# Side chains at a minibinder interface with a Kaistella protein

The target is a gliding motility-associated C-terminal domain-containing protein from Kaistella sp., and the sequence used here may be one domain of it. The site is a patch of β-strands with their adjoining loops.

Target sequence: MDTQLSADTYTFKWFHEGRPQLNDKSSLSLALPGLYKVIVTDQFTGCSTEKEFSTVQSEIFINNVTTNQEYILVEASGTDHPFTYMVDNVIQQNPRFDSVPLGEISVFAINNKKCISQKIVKSISINNVISPNSDGINDFFELKNTVFKNSDFKINIVNRYGTSVHQSIVTDKFKWDGRDAVGRPLPTGTYWYSIYSAEKHKRYTGFILLKNY

Starting minibinder, 65 residues: QRQISRAYFVDANGRRRLVPARTPPELIRLIRRHIRSLREAANGNPDEATERRIRSLRNLIRYLQ

Co-folded model of the target and the binder:
Amino acid sequence: MDTQLSADTYTFKWFHEGRPQLNDKSSLSLALPGLYKVIVTDQFTGCSTEKEFSTVQSEIFINNVTTNQEYILVEASGTDHPFTYMVDNVIQQNPRFDSVPLGEISVFAINNKKCISQKIVKSISINNVISPNSDGINDFFELKNTVFKNSDFKINIVNRYGTSVHQSIVTDKFKWDGRDAVGRPLPTGTYWYSIYSAEKHKRYTGFILLKNY
Amino acid sequence: QRQISRAYFVDANGRRRLVPARTPPELIRLIRRHIRSLREAANGNPDEATERRIRSLRNLIRYLQ
């Protein structure tokens, strides 16, 4: 805050939240939010005037990030709307992102004054616990993420010995029911997947907890 | 009415840091410093996850400019 008045003619007394400040200059750096007052006194007449003004802190905070295979939803609060969101290379004012990257994801929320909040989330949009018993619950390891749509992604699923038990091209409708290449149920246990695109130079890895009774 | 800008970043150790910045050029300088810190923590050879974080921060700089 610059009064634009000469200190040769005027004296200045600054207050923040009713407390006098040590600054006696014609300008004050406003580092804190709240109510400011300046009393300006004409050195020749002794007349004073006062001006009050307030500052608010510009802020943004990511409260929550919801992830699943279909979307990322960013929930943010703060000042100075509208908010802009960024996930990977996608920047938009809509808090919902329908292209969900796998793995560790940087999420940013940015207010209209360029305050920024970052949150790093792990995409858990892949259900990795399956029990293929035809009860309609967790019967498949599924890949519904649109990142796989119209892509060259391939999946390899291995057992605990590193032996491949499944290989295929990945689509956004991919399903695996815990069976080998000839349709036989695999043993209950932990399996590992690798999803790779040579075109995009991307690899996703993880594990599958198969419960096959 | 006056505004105080803030940035909230995640460092190489996964800890959240509030970094006050008063102007957009200051904010961009702080983001560039953060990128250098991520590279230094990786000894100049960042893994794929760290490279992804760096690319996102560079994209953020372009948006702020």

The binder's first strand pairs with the target backbone at Ile116 and Gln118, while its second helix lies across target Met86, Phe108 and Ile110. However plausible they look, all structures and binding effects here are computed, not measured. Each variant is built on the best design so far and compared with it, and every mutation is in the binder.

## Where the helices meet the target

R53V changes an arginine in the second helix that rests against target Ile120. The variant is predicted to bind worse. Its pose is too uncertain to read, but valine may be too short to replace arginine's long aliphatic stem, and its β-branched shape suits helices poorly.

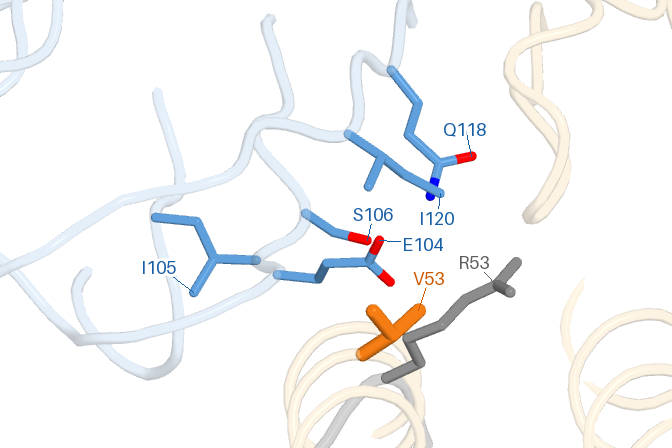
R53V near target Glu104, Ser106 and Ile120, with the old side chain gray, the new one orange and target residues blue. Dashes in these pictures mark polar contacts in a single prediction; a bond that most other predictions lack is treated as absent in the text.

Y63Q replaces a tyrosine on the same helix that hydrogen-bonds to target Thr84 and lies against Thr84, Ile91 and Ile110. The calculation strongly disfavors it. No reliable pose emerges, though glutamine probably cannot cover this largely nonpolar patch as a ring does.

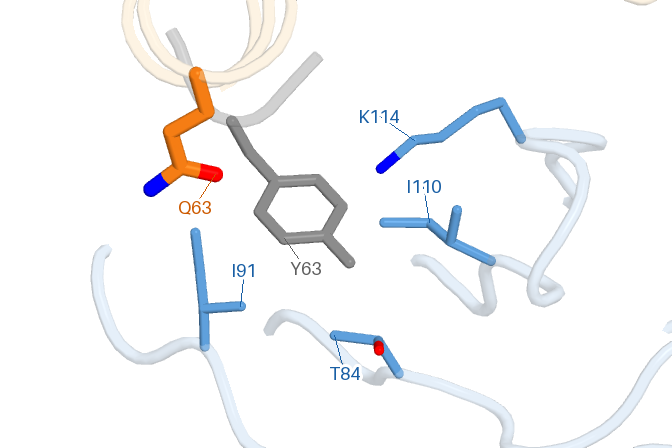
Y63Q laid onto the earlier pose, with target Thr84, Ile91 and Ile110.

R52L, R53V and L64F come together. Binder Arg52 forms a salt bridge with target Asp88 and a hydrogen bond to the Leu102 backbone, binder Arg53 meets target Ile120, and binder Leu64 touches target Lys114 and Ile116. The result is a large predicted loss, with no dependable structure. R53V is already unfavorable alone, and the effects of the other two cannot be separated.

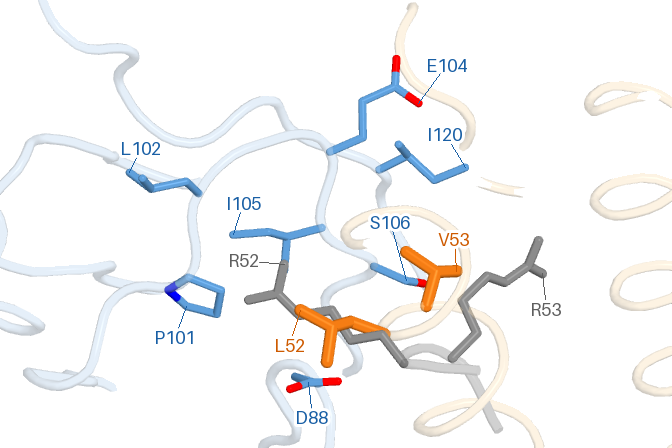
R52L and R53V beside target Asp88, Leu102 and Ile120.

In the first helix, L27N alters a leucine in contact with target Ile116. This is computed to be unfavorable. The asparagine cannot be placed with confidence, but a polar amide is presumably a poor partner for isoleucine.

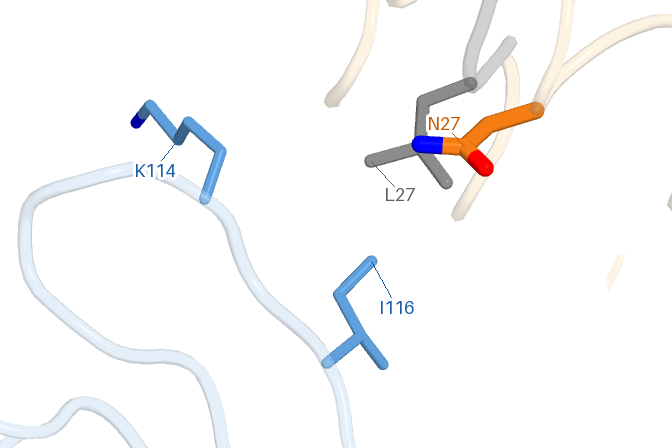
L27N overlaid on the earlier pose, near target Lys114 and Ile116.

## The N-terminal loop and first strand

R2Q swaps a loop arginine that leans on target Thr55. Predicted binding is essentially unchanged, and the mutation is not kept. Glutamine still touches target Thr55, reaches Leu30 and pairs with the Val56 backbone, so added contacts need not mean a better design.

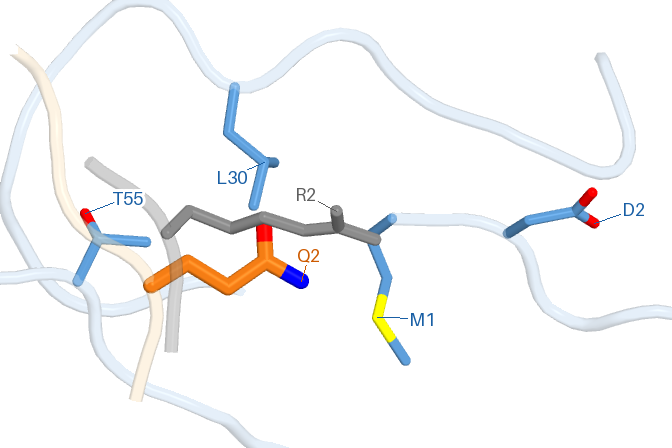
R2Q with target Leu30 and Thr55.

F9I replaces a first-strand phenylalanine that sits against target Phe108. The variant is predicted to bind much worse. Without a trustworthy pose the cause is uncertain, but isoleucine, which branches next to the backbone, may be the wrong shape for this space.

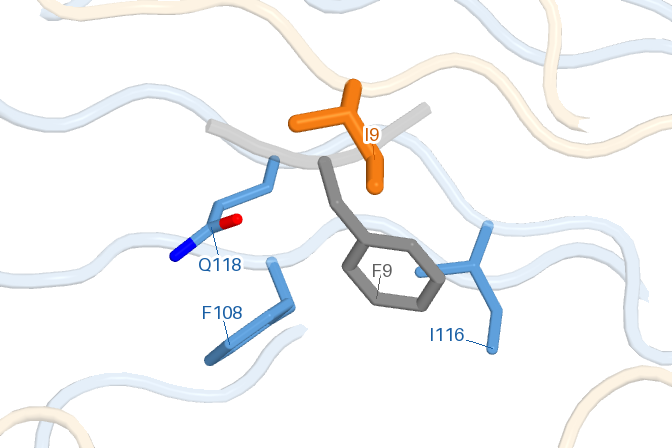
F9I laid onto the earlier pose, among target Phe108, Ile116 and Gln118.

S5Y enlarges a serine on that strand that only grazes target Lys113 and Cys115. The calculation favors it, and it becomes the best design so far. The tyrosine lies against target Lys113 and Lys114, whose long aliphatic stems probably offer the ring a good surface. Binder Phe9 also gains contact with target Ile116, while binder Ile4 leaves target Leu32.

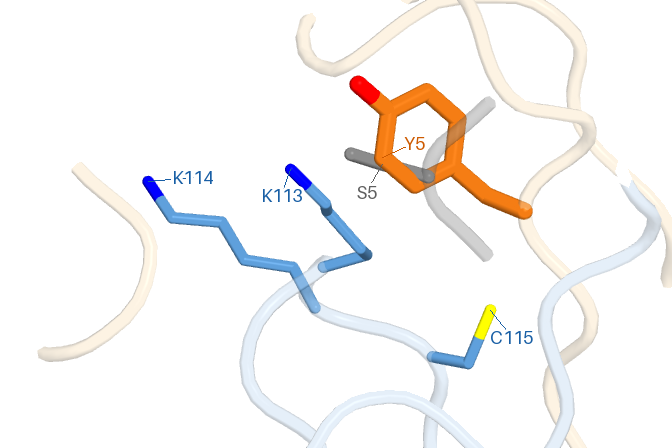
S5Y beside target Lys113, Lys114 and Cys115.

V10N changes a valine that contacts target Gln118 and Ile120 and hydrogen-bonds to Gln118 through its own backbone. It gives a predicted loss. Asparagine merely brushes target Gln118 and Lys119, and binder Phe9 parts from target Phe108, suggesting that valine helps seat this end of the strand.

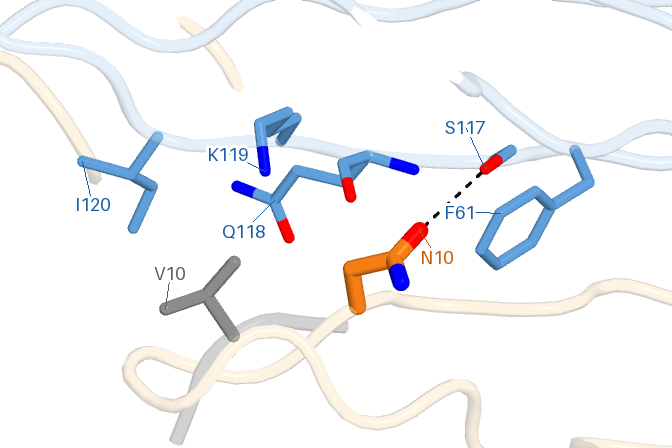
V10N near target Gln118, Lys119 and Ile120.

## The second helix and the strand beside it

R52K exchanges the arginine that pairs with target Asp88 and hydrogen-bonds to the Leu102 backbone. This variant is predicted to bind better, so R52K joins S5Y in the best design so far. Lysine gives up the salt bridge and bonds to the backbones of target Leu102 and Glu104, where its compact charged tip may fit more easily. Binder Asn59 also gains a hydrogen bond to the backbone of target Asp88.

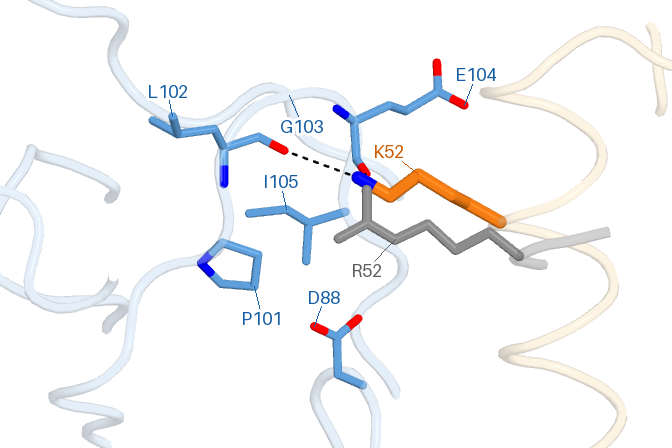
R52K with target Asp88, Leu102 and Glu104.

V10E puts an acid in place of the valine next to target Gln118 and Ile120. It is computed to be highly unfavorable. Yet glutamate keeps the backbone bond to target Gln118, touches Lys119 and Ile120, and bonds to the Ile120 backbone. These contacts do not explain the result, though stripping water from a charged group may be costly.

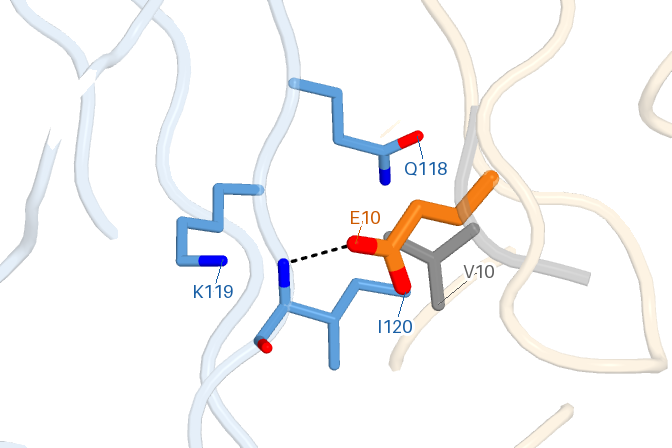
V10E alongside target Gln118, Lys119 and Ile120.

R6L, A7I and V10H alter the first strand together. Binder Arg6 now touches target Gln57, forms a salt bridge with Glu59 and pairs with the Ile116 backbone. Binder Ala7 scarcely reaches target Ile116, and binder Val10 meets target Gln118 and Ile120. A large predicted loss follows. The new isoleucine contacts target Ile116, but leucine retains only the backbone pairing, histidine trades target Ile120 for Lys119, and binder Phe9 loses target Phe108 and Ile116. Any of the mutations could contribute.

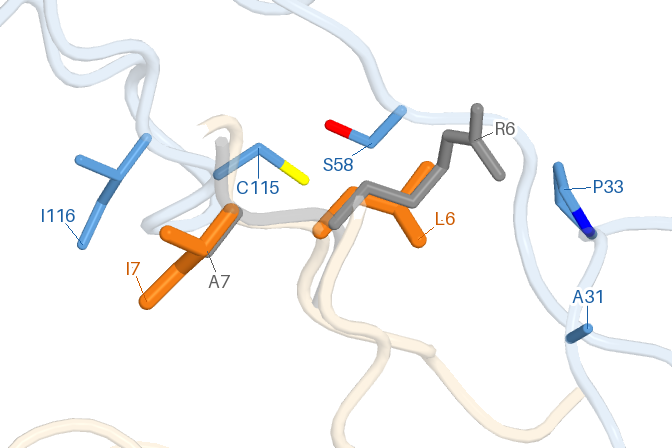
R6L and A7I near target Ser58, Cys115 and Ile116, with the old binder laid onto the new pose.

Another variant combines A7I, A49R and L60M. The two alanines lightly touch target Ile116 and Glu104, respectively, while the leucine nestles among target Phe108, Ile110 and Ile116. The combination is strongly disfavored by the calculation. All three new side chains make fuller contact, with methionine adding target Met86. However, binder Arg6 loses its backbone bond to target Ile116 and binder Phe9 leaves target Phe108, so the added bulk may displace the strand.

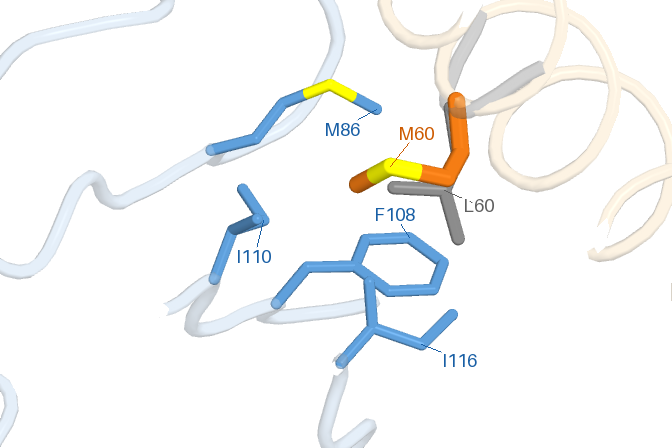
L60M among target Met86, Phe108, Ile110 and Ile116, with the old binder laid onto the new pose.

A7S, F9M and L57G replace the alanine near target Ile116, the phenylalanine against target Phe108 and Ile116, and a helix leucine that also meets Phe108. The variant is predicted to bind far worse, and its placement is unresolved. Glycine removes a nonpolar side chain and may loosen the helix, but its effect is not isolated.

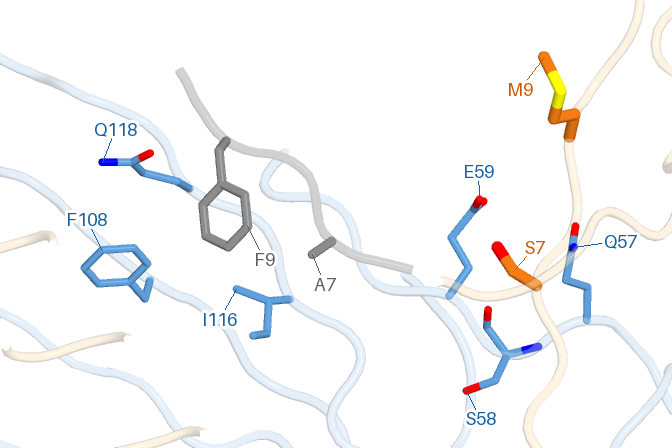
F9M and A7S laid onto the earlier pose, near target Phe108, Ile116 and Gln118.

## The binder's strands and their neighbors

R6P replaces the arginine that engages target Gln57, Glu59 and the Ile116 backbone. The predicted loss is large. Proline keeps the backbone bond and touches target Cys115, but gives up Gln57 and Glu59. Those missing contacts may matter, as may the constraint proline places on a strand.

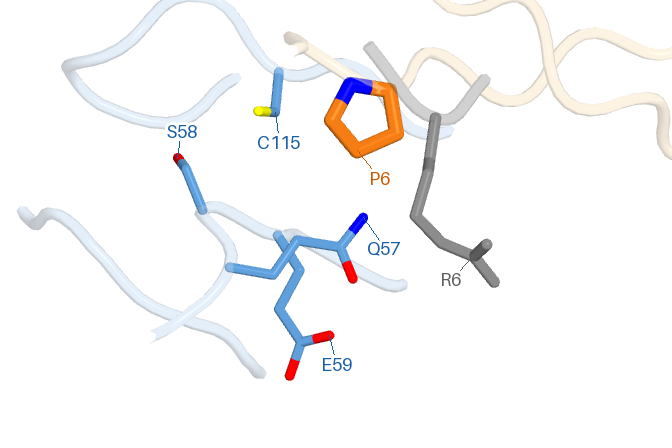
R6P with target Gln57, Glu59 and Cys115.

Y8Q changes a tyrosine that rests on target Phe61 and pairs with the backbones of Ile116 and Gln118. It is computed to be very unfavorable. Glutamine preserves these contacts and adds a hydrogen bond to target Ser117, so the local contacts offer little explanation. The ring may help position the binder, since without it binder Phe9 loses target Phe108 and binder Leu64 loses target Ile116.

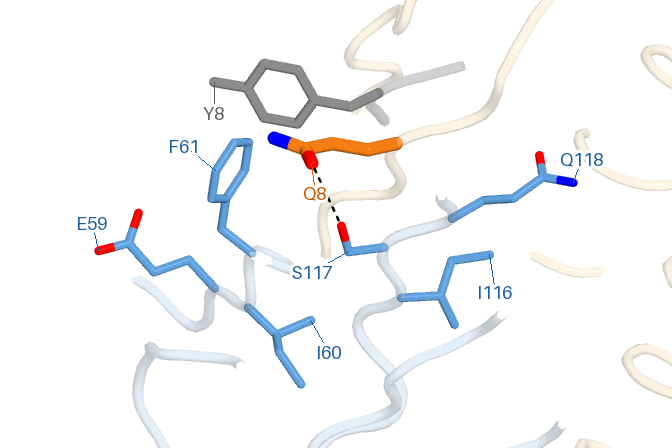
Y8Q beside target Phe61, Ile116, Ser117 and Gln118.

R6I puts a branched hydrocarbon in place of the arginine facing target Gln57 and Glu59. The calculation strongly disfavors it. Only the backbone bond to target Ile116 survives here, and binder Phe9 separates from target Phe108. Because isoleucine generally suits strands, the missing arginine contacts are a plausible cause shared with R6P.

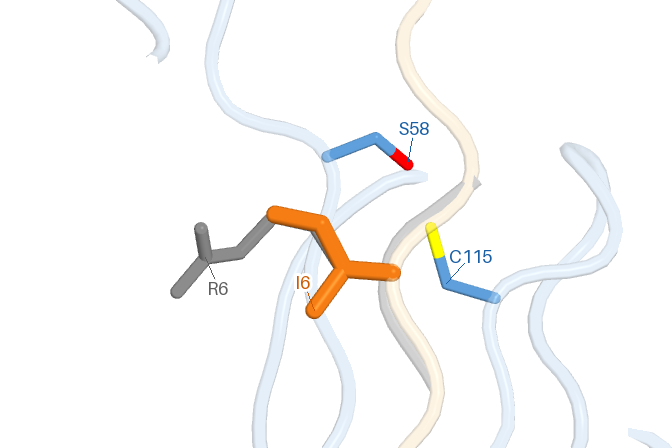
R6I near target Ser58 and Cys115, with the old binder laid onto the new pose.

F9L, R16Q and P24I are made together. Binder Phe9 contacts target Phe108 and Ile116. Binder Arg16, on the second strand, touches target Phe61, bonds to the Ile62 backbone and sits near the like-charged Lys119. Binder Pro24, in the first helix, has no consistent contact. The result is a predicted gain, and all three are kept.

Glutamine bonds to the backbone of target Gln118, and isoleucine reaches target Lys114. Leucine only skims target Phe108 and Gln118, and binder Leu60 loses target Ile110. Relief of charge repulsion and the new helix contact may both help, but no single mutation can be credited.

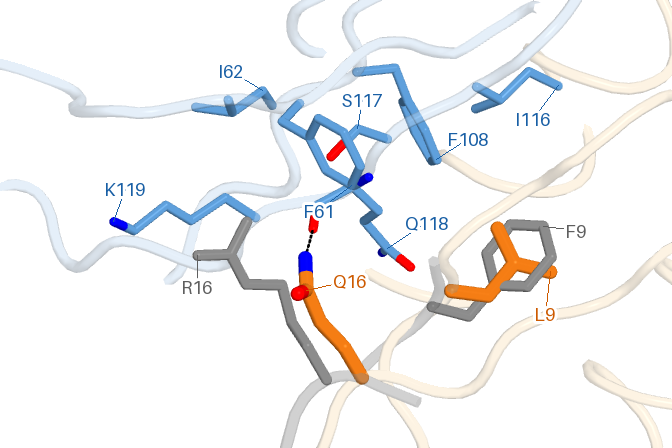
R16Q and F9L with target Phe61, Phe108, Gln118 and Lys119.

## The whole interface

The best design overall carries S5Y, F9L, R16Q, P24I and R52K, and is predicted to bind far better than the start.

Final sequence: QRQIYRAYLVDANGRQRLVPARTIPELIRLIRRHIRSLREAANGNPDEATEKRIRSLRNLIRYLQ

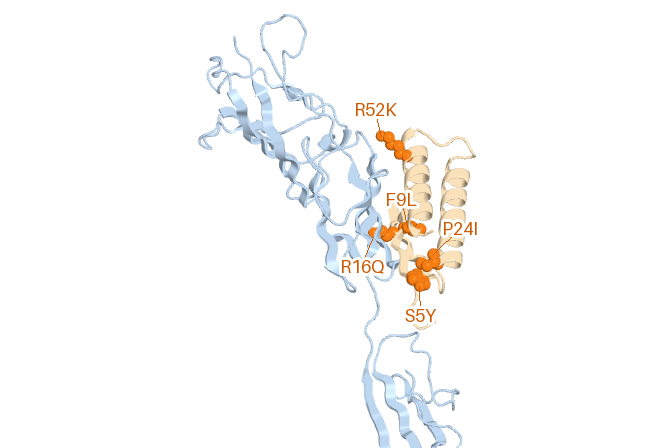
The final complex, with the target pale blue, the binder pale orange and side chains that differ from the start as orange spheres.

The predictions favor a binder strand paired with the backbone of target Ile116 and Gln118. Along it, they prefer tyrosine at position 5 against the target's lysines, arginine at 6, an aromatic ring at 8 over target Phe61, and a compact nonpolar valine at 10. Position 9 accepts phenylalanine, or leucine when accompanied by glutamine at 16 and isoleucine at 24.

On the helices, the favored design covers target Phe108 and Ile116 with binder Leu57, Leu60 and Leu64, although none is varied alone. Single mutations support leucine at 27, the long arginine at 53, tyrosine at 63 over target Ile91 and Ile110, and lysine at 52 reaching the target backbone.

The predictions argue against proline or isoleucine at binder position 6, isoleucine at 9, polar or charged groups at 10, valine at 53, and amides at 8, 27 or 63. They also suggest avoiding extra bulk that gains contacts at the expense of strand pairing.